The target was a DUF1488 domain-containing protein from Burkholderiales.

Target sequence: MYIQEVEIFSDASNAVVMRHPQRQFPGCLIQGDTLSVLLQSLKVVQSEAACLSDEAAGELADAVDQLSDLMSHYKVTLMSDNISLPFSD

Starting nanobody, numbered sequentially: QVQLQESGGGLVQAGGSLRLSCAASGNESARSVLGWYRQAPGKEREFVAAISVRGTTKYADSVKGRFTISRDNAKNTVYLQMNSLKPEDTAVYYCASASLEYWGQGTQVTVSS

The two are predicted to dock like this:
Amino acid sequence: MYIQEVEIFSDASNAVVMRHPQRQFPGCLIQGDTLSVLLQSLKVVQSEAACLSDEAAGELADAVDQLSDLMSHYKVTLMSDNISLPFSD
Amino acid sequence: QVQLQESGGGLVQAGGSLRLSCAASGNESARSVLGWYRQAPGKEREFVAAISVRGTTKYADSVKGRFTISRDNAKNTVYLQMNSLKPEDTAVYYCASASLEYWGQGTQVTVSS
């Protein structure tokens, strides 16, 4: 863990618009509990994917994979800093 | 609920190697990230390494290059391969879930000089 200054463009909502100094483009902060809810919602849709076309099921799988990679990184990072998860696991 | 059971601790000479195992059972989501902490006498518990079911890993700086975490998802077991052991690695090693709610009983690792 380290502390660093970032450029804040807006903090008017929970999704702070900011630029990390090592990135060229501004990003949005997503809270870990929000990320967890989004991923769970997509997995529910995926469990019923039999009614989707092959193309649609593939797009859904790609989205689930991307969010799952983010969630894995989030959980491992919080564990390494001895921080509790902000959601039921 | 998650249950965690460590094994593989013992006494080893400095420069030696040891492999710890953590057998996990219970709720799959709650054990999707597992890791190792250690606590030496009179010291606070410290993070050692963690691994996700997807293979994402993280290591404490003090063990990078010497320790390797891995997992066998079919056996629900996480391993910590500890090489080039130093007396400073002497501690009780605990397996834990990412929520920090579930802990094993710990296994003693003693590194003699």

All structures and effects described here were computed, and none was confirmed by experiment.

The first step was Arg54→Leu/Thr56→Phe in the binder's CDR2. Arg54 had formed salt bridges with target Asp65 and Asp69 and touched Ser68, while Thr56 lay against target Ser72. Modelled with the target, the variant was seemingly a much weaker binder. It had no reliable pose, but both mutations placed hydrophobic groups at a polar patch, a plausible mismatch.

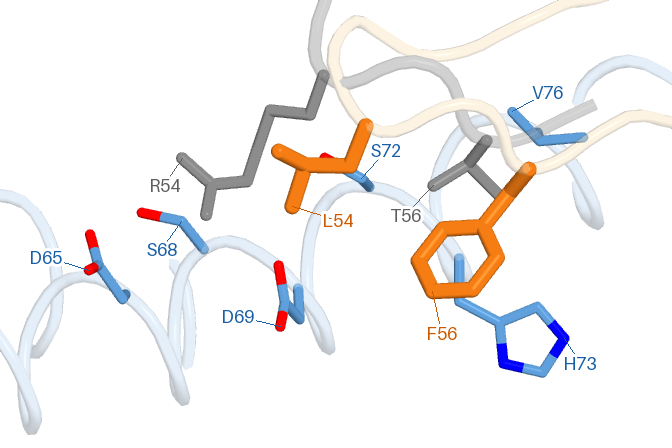
Arg54→Leu/Thr56→Phe near target Asp65, Asp69 and Ser72, with old side chains gray, new ones orange and target residues blue. Each close-up shows one of several predicted models, with close polar atoms joined by dashes; a bond that most other predictions lack is treated as absent in the text.

Gly35→Asp changed a CDR1 residue that had grazed target Met79. The predicted call was far worse. No dependable complex emerged, perhaps because a carboxylate was crowded against the hydrophobic methionine.

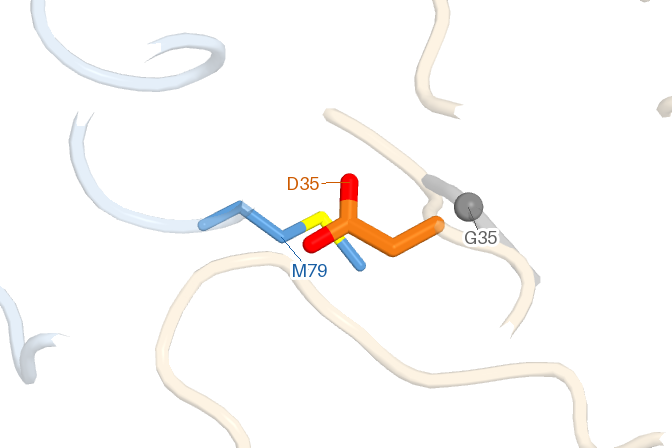
Gly35→Asp overlaid on the earlier pose, beside target Met79.

Ser52→Gln/Ser99→Leu replaced a CDR2 serine resting on target Ser72 and a CDR3 serine skimming target Ser84 and Leu85. The pair was predicted to strongly disfavor binding. The binder could not be placed with confidence, so contacts offered no explanation.

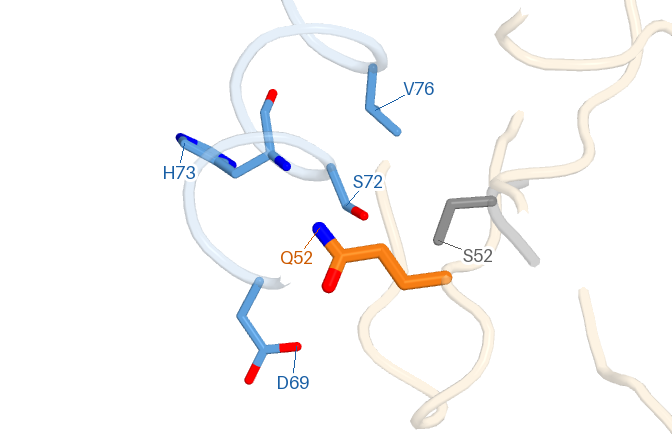
Ser52→Gln near target Ser72, His73 and Val76.

In Leu34→Met/Lys58→Asn/Leu100→Phe, binder Leu34 had brushed target Met79, Lys58 had lain across target Val76 and Ser80, and Leu100 had met target Asn82. Under these mutations, predicted affinity moved sharply downward. The pose was uncertain, and the loss could not be assigned to any one change.

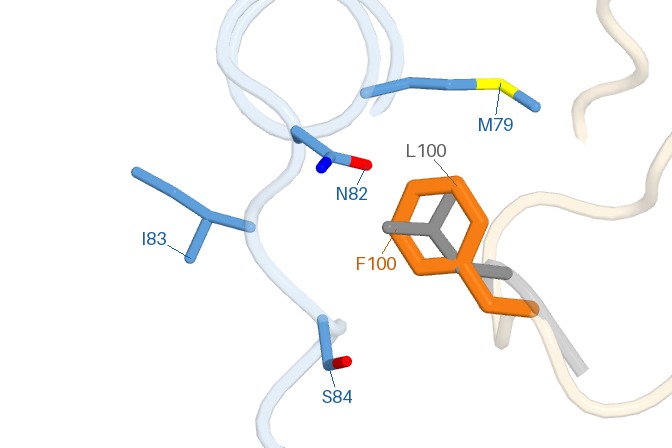
Leu100→Phe near target Met79, Asn82, Ile83 and Ser84.

Gly35→Asn/Ile51→Val altered binder residues in marginal contact with target Met79 and Val76, respectively. Compared with the running best, the variant showed a large loss of predicted affinity. It lacked a credible pose; as with aspartate, position 35 may have had little room for a side chain.

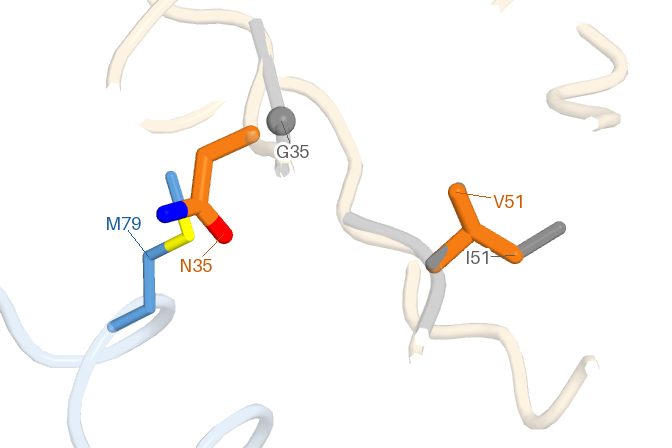
Gly35→Asn/Ile51→Val overlaid on the earlier pose, beside target Met79.

Ala50→Pro/Ser52→Asn/Lys58→Asp reworked CDR2, where Ala50 had contacted target Val76, Ser52 target Ser72, and Lys58 target Val76 and Ser80. The modelled variant appeared to bind far more weakly. Its placement was unresolved, though proline could have distorted the backbone and aspartate lacked lysine's long aliphatic stem.

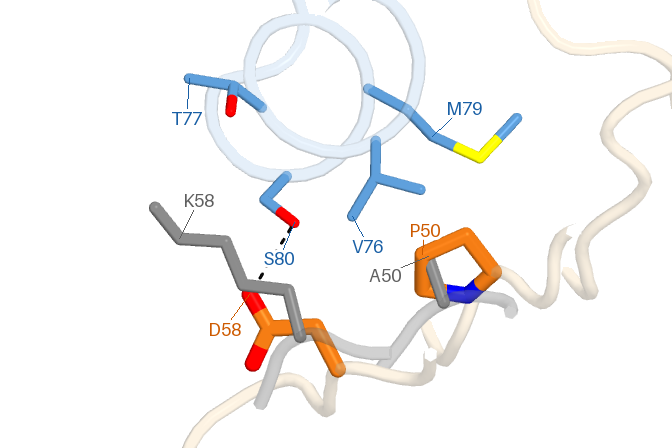
Lys58→Asp and Ala50→Pro near target Val76, Met79 and Ser80.

Arg54→Asn alone removed the binder's salt bridges to target Asp65 and Asp69 and its contact with Ser68. The computed call was essentially no difference, and the starting design was kept. Asn54 hydrogen-bonded to target Asp69, suggesting that a neutral polar contact could stand in for the charged ones.

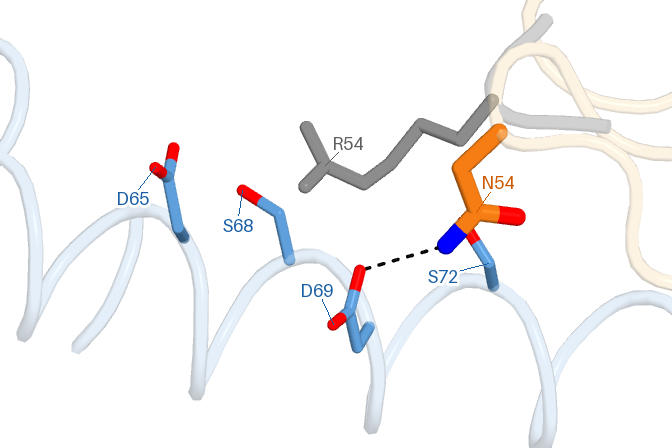
Arg54→Asn near target Asp65, Ser68 and Asp69.

Ser52→Ala/Leu100→Phe changed the binder residues lying against target Ser72 and Asn82. The pair was predicted to favor binding and became the running best. Ala52 only grazed target Ser72 and Val76, whereas Phe100 spread over target Met79, Asn82, Ile83 and Ser84. The ring's broader coverage of the helix end and adjoining loop probably helped, although neither mutation was tested alone, and Phe100 had also been part of an unfavorable combination.

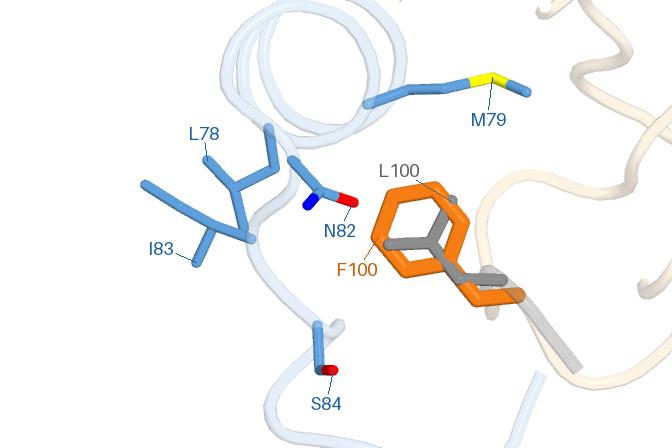
Leu100→Phe among target Leu78, Met79, Asn82, Ile83 and Ser84.

In Arg31→Ile/Ser32→Asp/Ser99→Asn, binder Arg31 had made no lasting contact, Ser32 had hydrogen-bonded to target Lys75, and Ser99 had skimmed target Leu85. Predicted affinity moved upward, and all three mutations were carried forward. Asp32 in CDR1 packed against target Lys75 and formed a salt bridge with it, Ile31 stayed free, and Asn99 brushed target Ser84 and Leu85. Binder Thr56 gained contact with target Ser72, while binder Ser29 lost its hydrogen bond to target Asp89. The new charge pair may have outweighed both that loss and the like charge of Asp89 near binder Asp32.

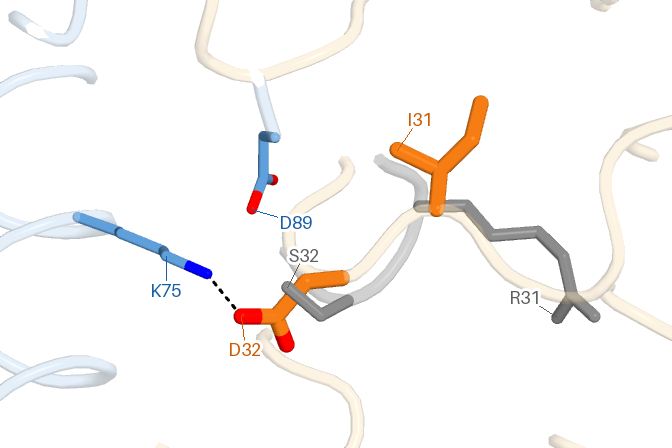
Ser32→Asp and Arg31→Ile with target Lys75 and Asp89.

Gly35→Met/Lys58→His replaced the binder's glycine beside target Met79 and its lysine on target Val76 and Ser80. Relative to the running best, the variant showed a large loss of computed affinity. Met35 packed against target Met79, His58 added a hydrogen bond to target Ser80, and new contacts formed with target Asp89. However, binder Tyr37 lost its packing on Met79, and binder Phe100 left target Ile83 and Ser84. The added bulk may have displaced more valuable contacts.

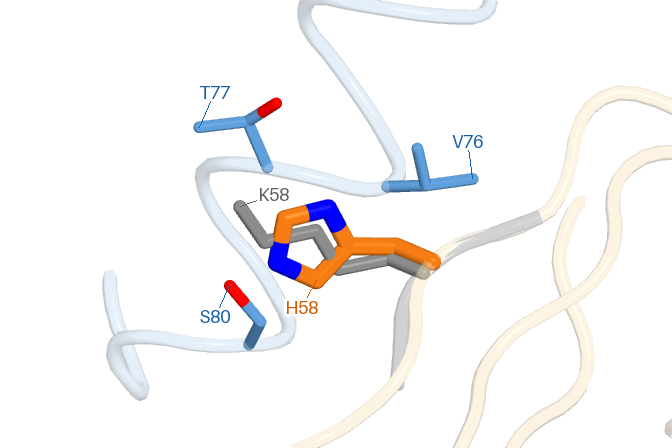
Lys58→His near target Val76, Thr77 and Ser80.

Glu101→Leu changed a CDR3 residue with no persistent target contact. The predicted call was better, and the mutation joined the running best. Leu101 made no persistent contact either, leaving the gain unexplained by contacts; removing a negative charge from a binder facing an acidic target was one possible cause.

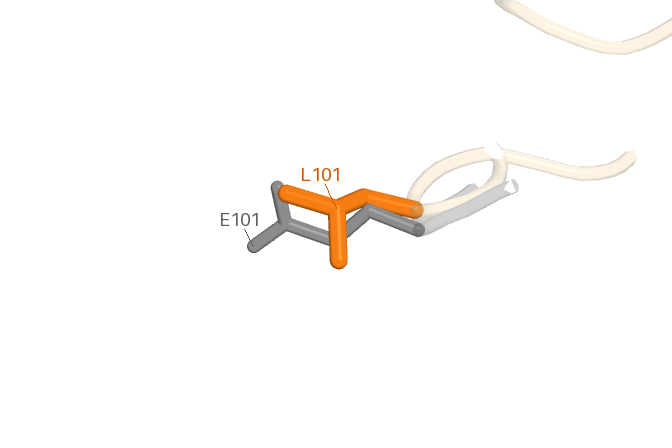
Glu101→Leu, with no target residue near enough to be drawn.

Thr57→Ile/Ala98→Arg altered a CDR2 residue just reaching target Val76 and a CDR3 residue seated on target Met79. These mutations were expected to disfavor binding heavily. No trustworthy pose was obtained, and a long, charged arginine may have been hard to fit against the methionine.

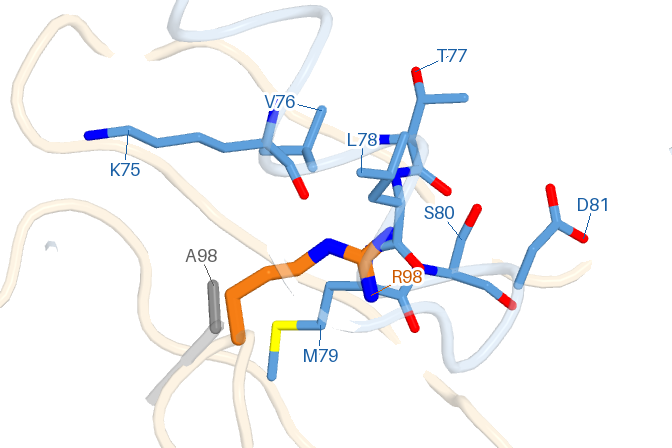
Ala98→Arg overlaid on the earlier pose, near target Lys75, Leu78 and Met79.

Asp32→Ala/Ala52→Ser/Asn99→Ser replaced the binder's salt-bridge partner for target Lys75, along with residues that had lightly touched target Ser72 and Val76 (Ala52) and Leu85 and Asp89 (Asn99). Modelled affinity fell steeply. Ala32 held no contact and Ser99 skimmed target Leu85. Ser52 settled on target Ser72, but binder Thr56 lost that contact, and binder Ala50 and Lys58 came off target Val76. Both the missing salt bridge and looser CDR2 packing probably contributed.

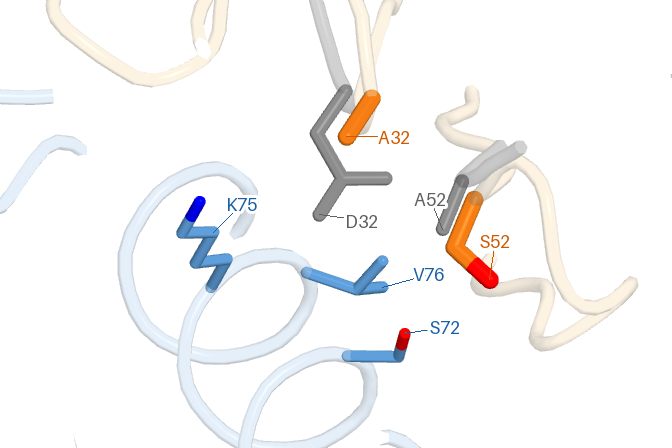
Asp32→Ala and Ala52→Ser with target Ser72, Lys75 and Val76.

In Thr57→Trp/Phe100→Tyr, binder Thr57 had grazed target Val76, and Phe100 had covered target Met79 and Asn82 through Ser84. Against the running best, the variant showed a loss of predicted affinity. Trp57 remained peripheral. Tyr100 hydrogen-bonded to the target's Met79 backbone but packed only on Asn82, which also gained a hydrogen bond from binder Tyr37. The polar contacts apparently did not repay the lost packing, though a cost from Trp57 was not excluded.

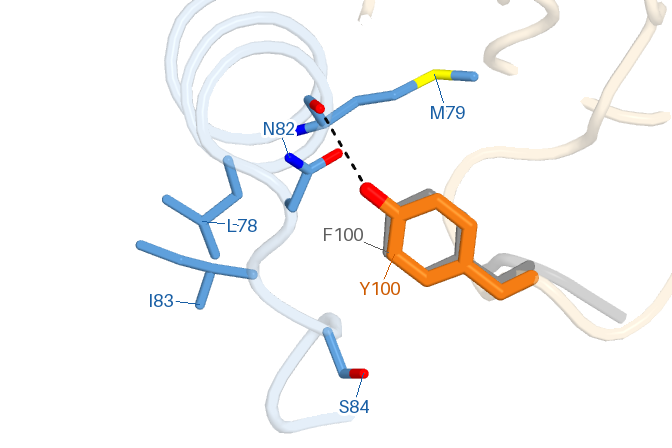
Phe100→Tyr near target Met79, Asn82, Ile83 and Ser84.

Ala52→Thr/Lys58→Asn/Asn99→Ser changed the binder's lysine on target Val76 and Ser80, plus its faint contacts with target Ser72 and Val76 (Ala52) and Leu85 and Asp89 (Asn99). In the modelled complex, this was seemingly a much weaker binder. Thr52 met target Ser72, Ser99 disengaged, and Asn58 stayed on target Val76 while hydrogen-bonding to its backbone and to Ser80. Despite other new contacts, binder Val33 lost target Val76 and binder Ala98 lost target Met79, again suggesting that hydrogen bonds were a poor exchange for hydrophobic packing.

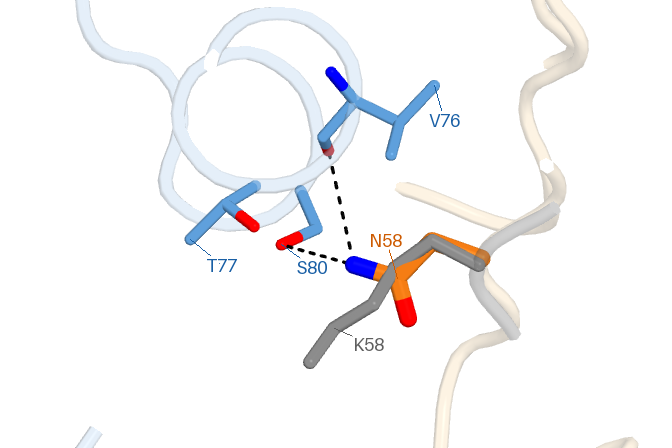
Lys58→Asn near target Val76, Thr77 and Ser80.

Ala50→Trp enlarged a CDR2 residue that had sat directly on target Val76. The computed call was far worse. The variant found no convincing pose, most likely because the indole could not fit a space suited to a methyl group.

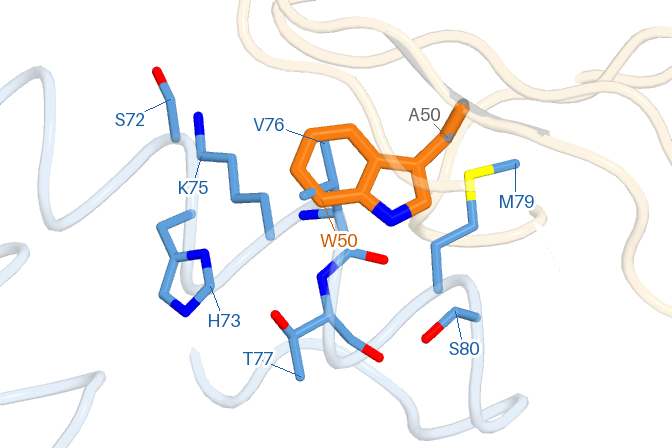
Ala50→Trp overlaid on the earlier pose, near target Ser72, Val76 and Met79.

Arg54→Tyr replaced the binder arginine that had salt-bridged target Asp65 and Asp69, hydrogen-bonded to the Asp65 backbone and touched Ser68. The mutation was predicted to strongly disfavor binding. Tyr54 kept no stable contact, although binder Asp32 and Lys58 gained packing on target Lys75 and Thr77, respectively. Unlike asparagine earlier, tyrosine left the acidic patch without a partner, which probably explained the loss.

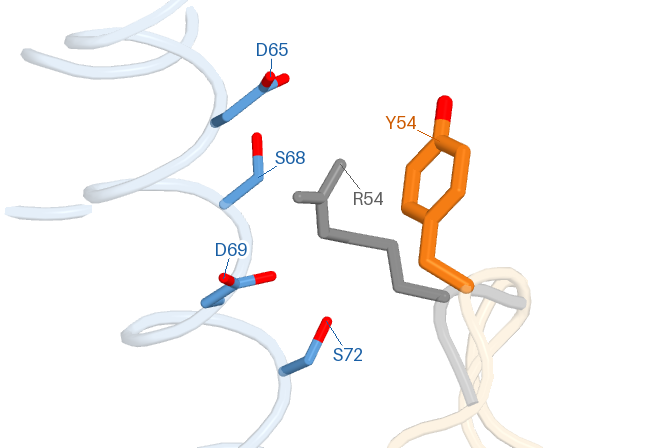
Arg54→Tyr near target Asp65, Ser68 and Asp69.

Ala52→Gly trimmed a binder residue in light contact with target Ser72 and Val76. Expected affinity moved downward. Gly52 brushed only Val76; binder Tyr37 lost packing on target Met79, and binder Arg54 traded its hydrogen bond to the target's Asp65 backbone for packing. CDR1 gained contacts with target Lys75, but the missing methyl group or added flexibility may have unsettled the fit.

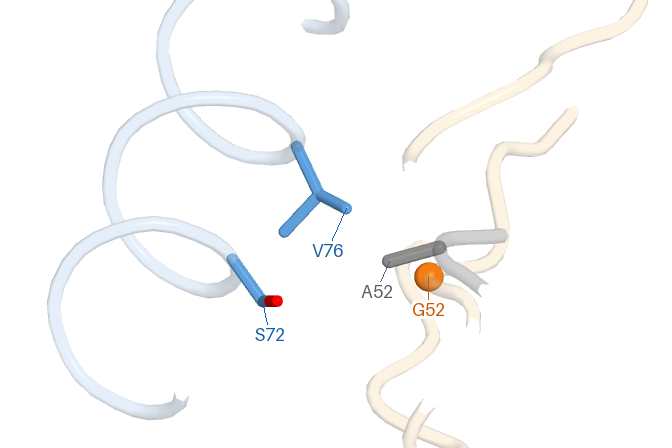
Ala52→Gly near target Ser72 and Val76.

The best design overall carried Arg31→Ile/Ser32→Asp/Ser52→Ala/Ser99→Asn/Leu100→Phe/Glu101→Leu. It was predicted to bind far better than the starting nanobody, with moderate confidence in the modelled interface.

Final sequence: QVQLQESGGGLVQAGGSLRLSCAASGNESAIDVLGWYRQAPGKEREFVAAIAVRGTTKYADSVKGRFTISRDNAKNTVYLQMNSLKPEDTAVYYCASANFLYWGQGTQVTVSS

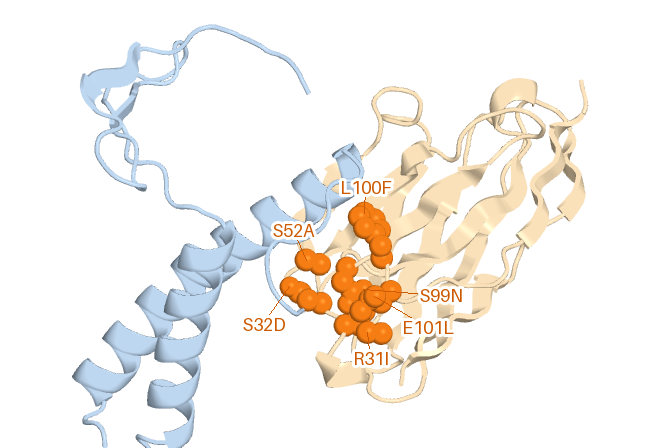
The final complex, with the target pale blue, the binder pale orange and side chains that differ from the start as orange spheres.

The predictions favored close packing on the target helix around Val76 and Met79, supplied by binder Val33, Tyr37, Phe47, Ala50, Lys58 and Ala98, with a nonpolar aromatic ring at position 100 reaching the adjoining loop. Around this core, they favored an aspartate at binder position 32 for target Lys75, and arginine at 54 for target Asp65 and Asp69, although asparagine was tolerated there in the starting design. Alanine at 52 and leucine rather than glutamate at 101 were also preferred. Support for Asp32 and Phe100 came only from combined mutations. The predictions argued against adding a side chain at binder position 35, placing bulk at 50 and probably 98, putting a largely hydrophobic residue at 54, and trading hydrophobic packing for extra hydrogen bonds.